Biochemist: The target is a lytic transglycosylase domain-containing protein from Pigmentiphaga aceris, possibly just one domain of it.

Its sequence is: MPLLLLATLCPLAAQAYCWNEAADRYRINPVVLQSIGQHESGLKATAINRNQNGSVDIGVMQINSVHFPELQSYGITPTALWEPCTNIMVGAFLLAKSIRKYGNTWEAVGAYHSRTPNLKERYALQVYRVFSRQEQRPRTISRPPANPSARSQSASNNR

The starting binder, a 65-residue minibinder, is: MANIEEVLEPLDEAFKLSPEEKEQIRKAYAEFVEVASGAKSSEEKREAFYKFMQAVAEILEKREK

Here is the predicted structure of the unmutated complex.
Amino acid sequence: MPLLLLATLCPLAAQAYCWNEAADRYRINPVVLQSIGQHESGLKATAINRNQNGSVDIGVMQINSVHFPELQSYGITPTALWEPCTNIMVGAFLLAKSIRKYGNTWEAVGAYHSRTPNLKERYALQVYRVFSRQEQRPRTISRPPANPSARSQSASNNR
Amino acid sequence: MANIEEVLEPLDEAFKLSPEEKEQIRKAYAEFVEVASGAKSSEEKREAFYKFMQAVAEILEKREK
Repeated sequence: MPLLLLATLCPLAAQAYCWNEAADRYRINPVVLQSIGQHESGLKATAINRNQNGSVDIGVMQINSVHFPELQSYGITPTALWEPCTNIMVGAFLLAKSIRKYGNTWEAVGAYHSRTPNLKERYALQVYRVFSRQEQRPRTISRPPANPSARSQSASNNR
Repeated sequence: MANIEEVLEPLDEAFKLSPEEKEQIRKAYAEFVEVASGAKSSEEKREAFYKFMQAVAEILEKREK
């Protein structure tokens, strides 16, 4: 009885999306990451899109093929991006780079999609609408952070 | 450059692929390598890559029925 209960939880959790692990690793609000994934792919691990410039977007977070040379230098092959946790971790890595550059979470979210000002702002608003719906769930969600990296760092100052 | 084991290992770890699914992915990868090595332009290489990734996505999508 006890071993069967433990076994059924462990493998399914490994195939679950690793929002909290990615958010902790990069000090990003996990609801922001989830909101990007929901907007980009509807959380579908097998999503694929081809862009007009010939690049492709892969998986839950729609990772663009422009990033593939960098990812391969870290040992991450393009096919690894079909695995949801790897895809989400890469998305969090890219968003964290954007947050360091822009210093503002919602500007960084917009820049995740496009650096063109009108498209950047529109994308950020679309993701924020998804984020706001999750704030209405009974279970949780704090207000949108101005900067998740700064807030996470402040929370870590006890160490 | 990725080899077939680098293609399969993360997918198998995550999805516990059947021998049939592994063989389908191996065939798709072999086709990609053949087309890419004969490609005359960057566009042809990108098209071959897209078709390979799409084939993998279709194999994985059937598992989620």

What is the site like?

Structural biologist: It includes a target loop from Lys44 to Thr46, strand residues such as Ile48, Arg50, Val56 and Ile58, and helical residues such as Ser65, Phe68, Pro78, Thr79 and Trp82. Every structure and binding outcome here is computed, with nothing measured. The starting binder, our first parent sequence, has no reliably predicted placement.

Biochemist: What does L60R do in the binder's third helix?

Structural biologist: It ranks lower. Neither the leucine nor the charged arginine version docks convincingly, so contacts cannot explain why.

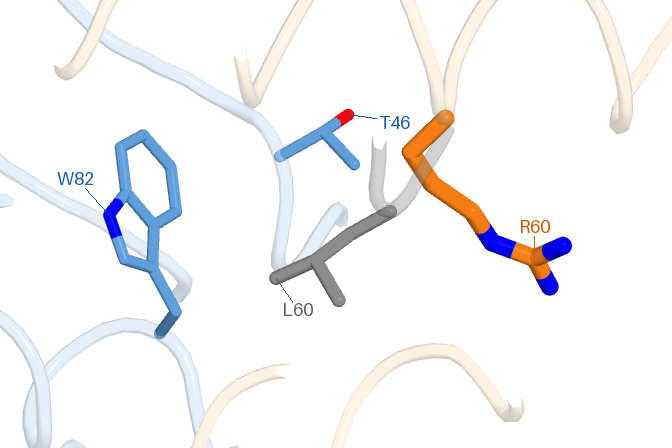
L60R near target Thr46 and Trp82, with the old side chain gray, the new one orange and target residues blue. Here and below, any dashes link polar atoms that lie close in one sampled model; the description keeps to bonds found in a majority of the models.

Biochemist: And E61W, next door?

Structural biologist: The ranking is essentially unchanged. Trading an acid for a large aromatic leaves the placement uncertain, and Glu61 stays.

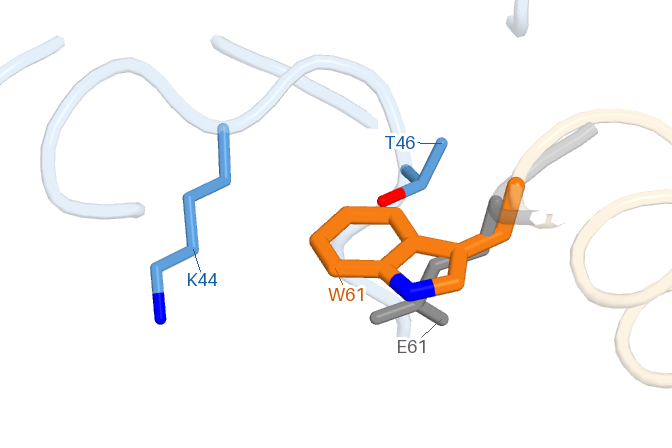
E61W with target Lys44 and Thr46.

Biochemist: What about V56I in the same helix?

Structural biologist: The modelled interface improves greatly. The binder now has a defined position, with its Ile56 against target Trp82. Isoleucine is one carbon larger than valine, which may help it reach the broad indole ring. This becomes the parent sequence.

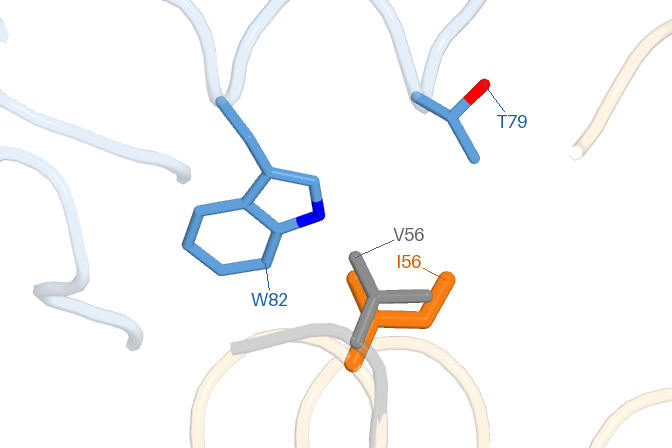
V56I with target Thr79 and Trp82.

Biochemist: How does Y50I fare, also in helix three?

Structural biologist: It ranks far lower. Binder Tyr50 lies against target Ile48, Arg50 and Val56, whereas isoleucine misses Ile48. Binder Met1 and Pro10 also leave target Pro78 and Ala80, and a backbone hydrogen bond between binder Val7 and target Thr79 disappears. The ring's reach seems to matter, and tyrosine stays.

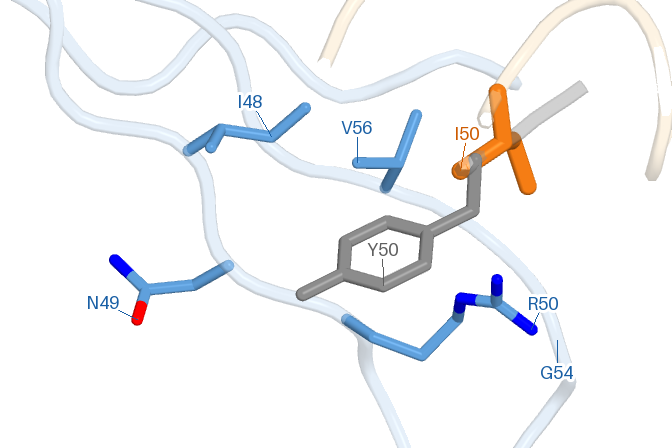
Y50I with target Ile48, Arg50 and Val56.

Biochemist: And Q54F, one turn along?

Structural biologist: This ranks higher and joins the parent sequence. Binder Gln54 touches only target Ile48, while phenylalanine adds Arg50, whose long side chain can suit an aromatic neighbour. The binder also shifts: its Phe15 meets target Ala45 and Thr46, and its Tyr50 hydrogen-bonds to Ser65. The Met1, Val7 and Pro10 contacts just described are lost here too, so they appear dispensable. The gain may owe something to both the ring and the shift.

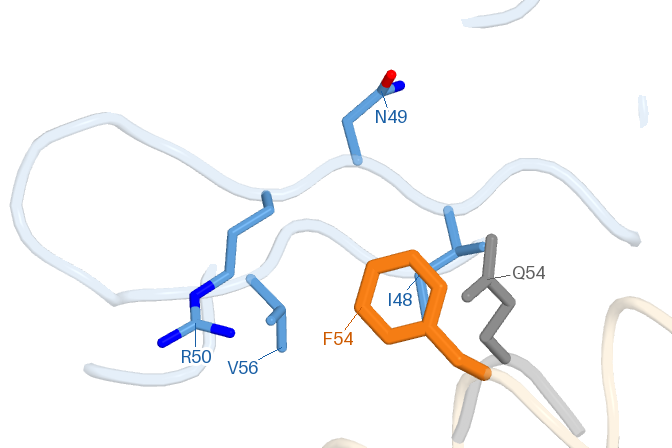
Q54F with target Ile48 and Arg50.

Biochemist: What happens with M53L beside it?

Structural biologist: The modelled interface deteriorates. Binder Met53 spans target Ile58, Pro78, Thr79 and Trp82; leucine keeps only Ile58 and adds Phe68. Binder Phe54 gains target Asn49 and Leu60 gains Trp82, but Phe15 loses Ala45 and Glu61 loses Thr46. Flexible, unbranched methionine probably fits better, and it is retained.

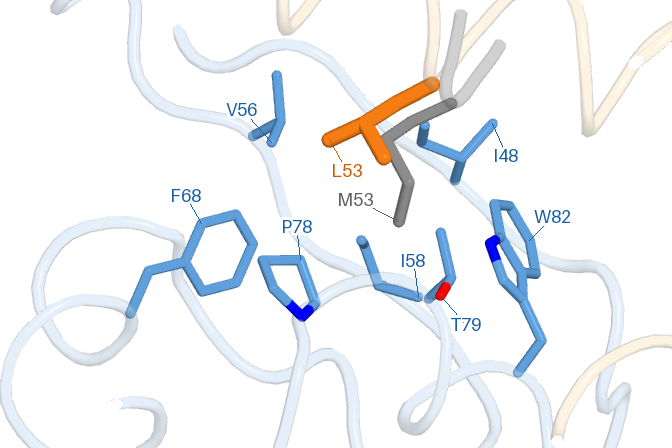
M53L with target Ile58, Phe68, Pro78, Thr79 and Trp82.

Biochemist: What does Y50I do in the shifted arrangement?

Structural biologist: It ranks lower. Tyrosine now touches target Val56 and Ser65, hydrogen-bonding to the serine. Isoleucine, lacking a hydroxyl, keeps only Val56, although binder Phe54 gains that residue too. Since the replacement also hurts before this bond exists, shape probably counts as well. Tyr50 remains.

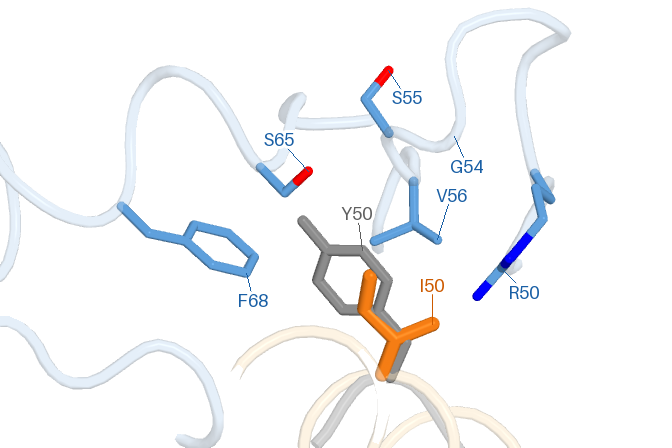
Y50I with target Val56 and Ser65.

Biochemist: And reversing a charge with E61R?

Structural biologist: The ranking holds about level. Binder Glu61 touches and hydrogen-bonds to target Thr46, while arginine bonds to that residue's backbone. One polar contact seems to substitute for another, and the parent sequence keeps glutamate.

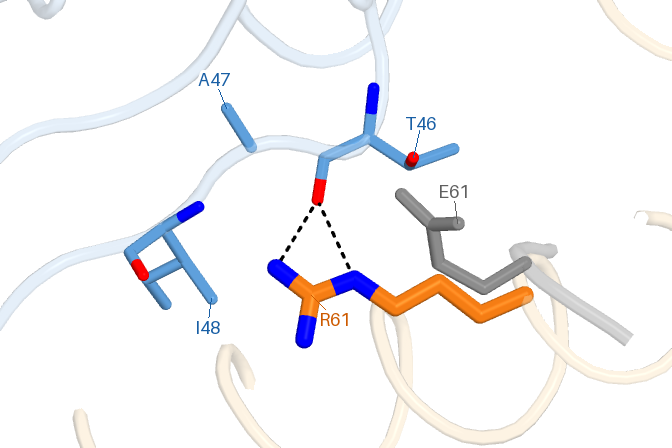
E61R with target Thr46.

Biochemist: How about L11F in the binder's first helix?

Structural biologist: The modelled interface deteriorates sharply. Leucine rests on target Trp82, and phenylalanine adds Thr79, while binder Pro10 gains Ala80. However, binder Val7 loses target Thr79, Phe15 loses Ala45 and Met53 loses Pro78. The bulkier ring may push its neighbours out of place, so Leu11 stays.

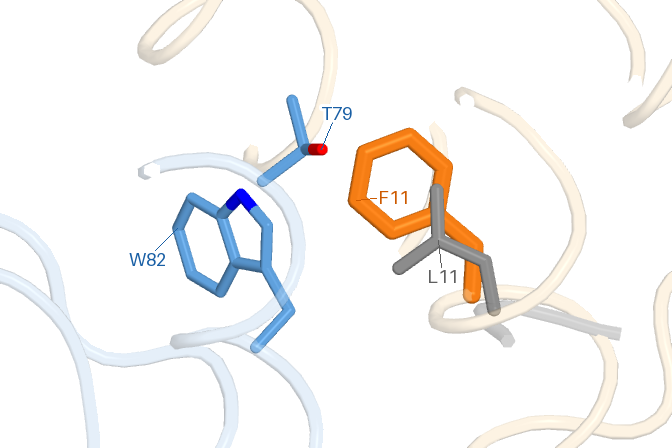
L11F with target Thr79 and Trp82.

Biochemist: Back in helix three, what does F49A do?

Structural biologist: It ranks much lower and is dropped. Binder Phe49 leans on target Pro78, but alanine makes no lasting contact. A lone methyl group is presumably too short to cover that nonpolar surface.

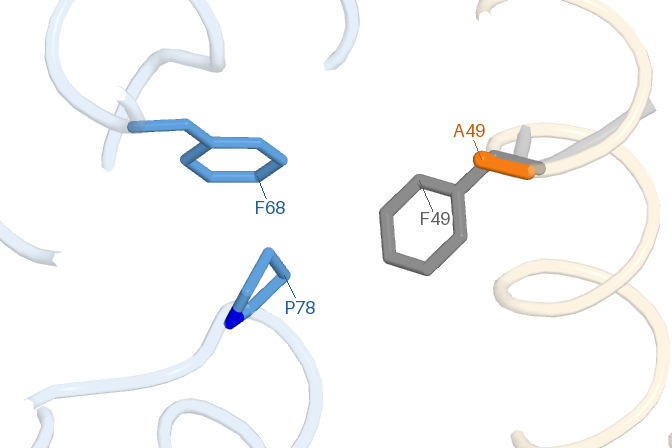
F49A with target Phe68 and Pro78.

Biochemist: And F49L?

Structural biologist: Here the modelled interface improves, giving a new parent sequence. Leucine keeps target Pro78 and adds Phe68, while binder Phe52 gains Thr79 and Phe54 gains target Val56. Taken with alanine, this suggests the position needs hydrophobic bulk, with a branched chain fitting better than a flat ring.

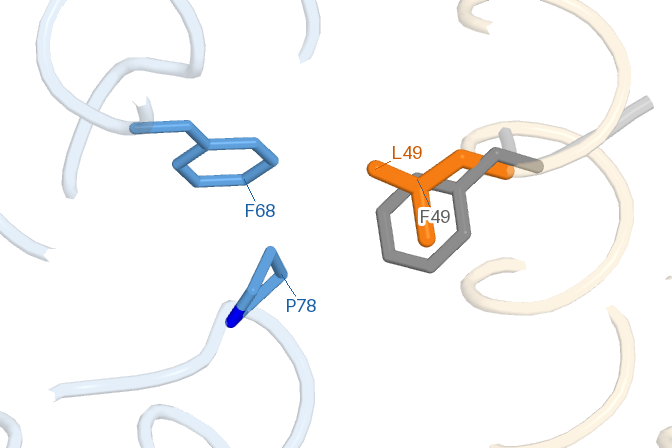
F49L with target Phe68 and Pro78.

Biochemist: What if I56V restores the original residue?

Structural biologist: That step ranks lower, so isoleucine stays. Both side chains touch target Trp82, so the contacts alone don't explain it. Fuller packing by the extra carbon would fit the results in both directions.

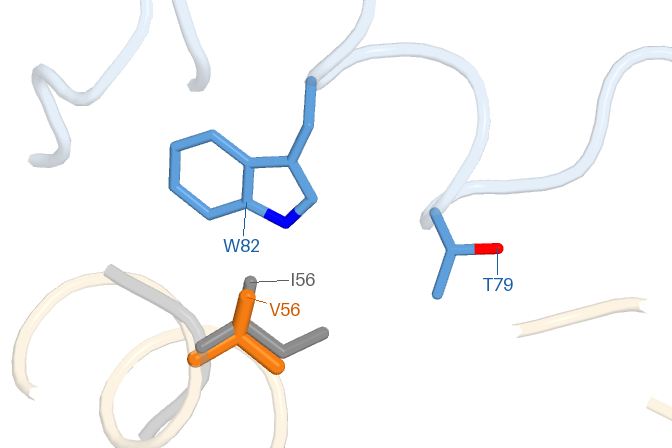
I56V with target Thr79 and Trp82.

Biochemist: How does E61R fare on this parent sequence?

Structural biologist: There is little change. Binder Glu61 now forms a salt bridge with target Lys44 and touches Thr46; arginine exchanges these for a hydrogen bond to the Thr46 backbone. Glutamate stays, though its salt bridge looks optional.

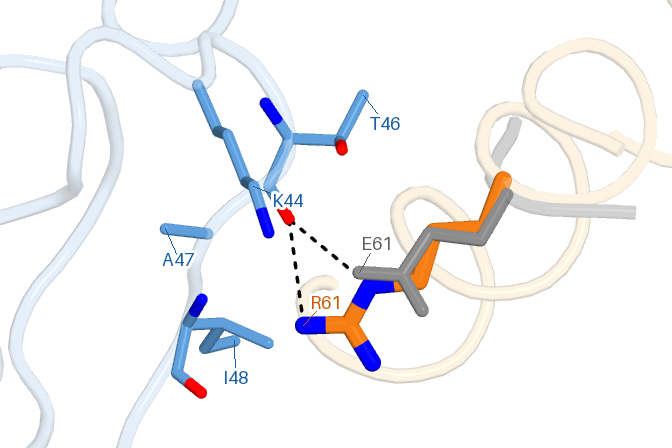
E61R with target Lys44 and Thr46.

Biochemist: And M53L, now that position 49 is leucine?

Structural biologist: Again it ranks lower. Binder Leu53 keeps target Ile58, Pro78 and Thr79 and adds Phe68, but loses Trp82. Both attempts give up that tryptophan, suggesting that methionine's reach to it matters. Met53 remains.

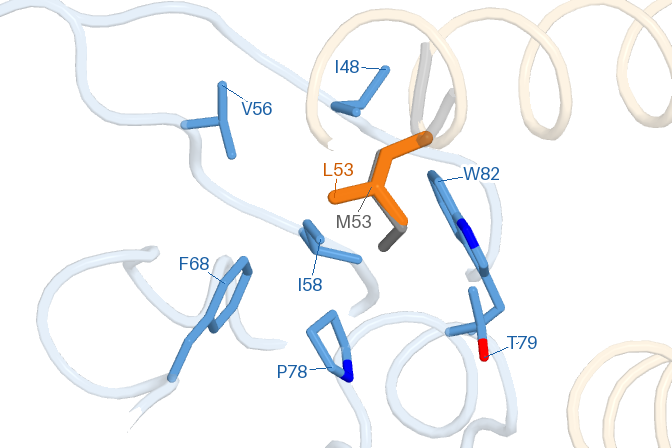
M53L with target Ile58, Phe68, Pro78, Thr79 and Trp82.

Biochemist: What comes of F15R in helix one?

Structural biologist: A large deterioration of the modelled interface, so it is not kept. Binder Phe15 covers target Ala45, Thr46 and Trp82, while arginine holds no persistent contact. A flexible, charged chain seems poorly matched to this mostly nonpolar patch.

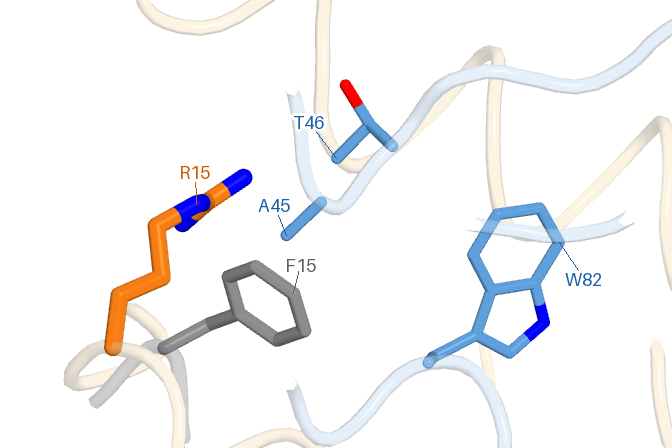
F15R with target Ala45, Thr46 and Trp82.

Biochemist: And E6Q, earlier in that helix?

Structural biologist: It ranks about the same. Neither side chain consistently touches the target, which probably explains why removing the charge matters little. Glu6 stays.

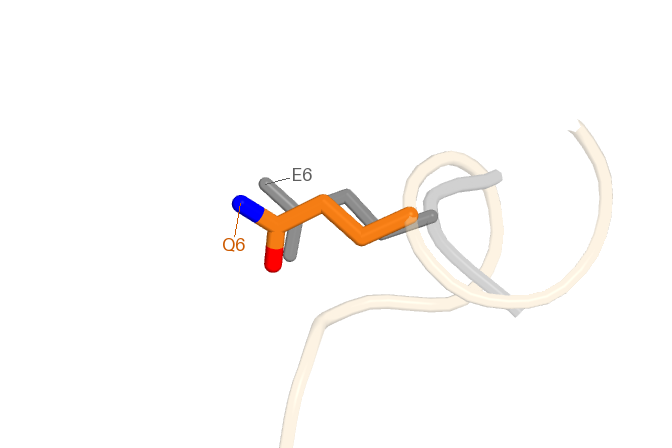
E6Q, with no target residue close enough to be drawn.

Biochemist: What about F15M?

Structural biologist: It ranks lower, and Phe15 stays. Methionine only grazes target Trp82 and loses Ala45 and Thr46. The penalty is smaller than with arginine, suggesting that hydrophobicity helps but the ring's breadth is needed to span the patch.

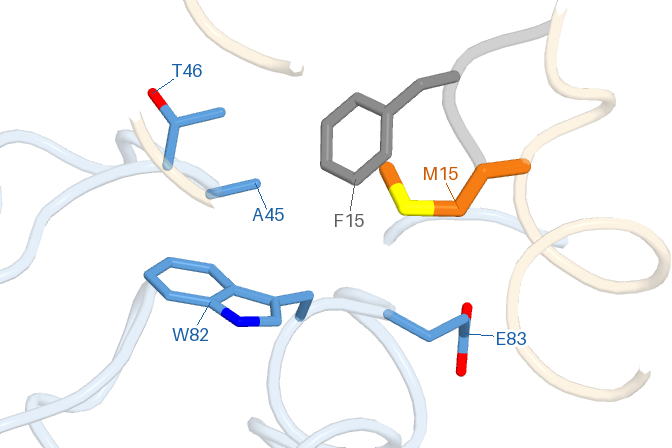
F15M with target Ala45, Thr46 and Trp82.

Biochemist: Which design is best overall?

Structural biologist: The one carrying F49L+Q54F+V56I, which ranks far higher than the start and has a confidently predicted interface.

Its sequence is: MANIEEVLEPLDEAFKLSPEEKEQIRKAYAEFVEVASGAKSSEEKREALYKFMFAIAEILEKREK

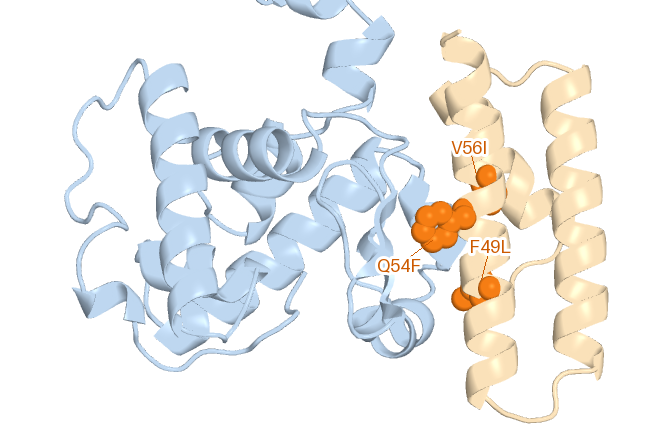
The whole final complex, with the target pale blue, the binder pale orange and side chains that differ from the start as orange spheres.

Biochemist: So what does this target want from a binder?

Structural biologist: The predictions favor well-fitted hydrophobic side chains around target Trp82: leucine at binder position 11, phenylalanine at 15, isoleucine at 56 and methionine at 53, which also reaches Ile58, Pro78 and Thr79. Binder Leu49 suits target Phe68 and Pro78. Aromatics suit the target's strands, with binder Phe54 over Ile48, Arg50 and Val56, and Tyr50 over Val56 while hydrogen-bonding to Ser65. Binder positions 6 and 61 tolerate the replacements tried.

The predictions argue against extra bulk at binder position 11, losing the ring at 15 or 50, branching at 53, shrinking 56, alanine at 49, and especially arginine at 15. Arginine at 60 also ranks lower, though only in a binder without a defined placement. Hydrophobicity alone is not enough: each position favors a particular size and shape.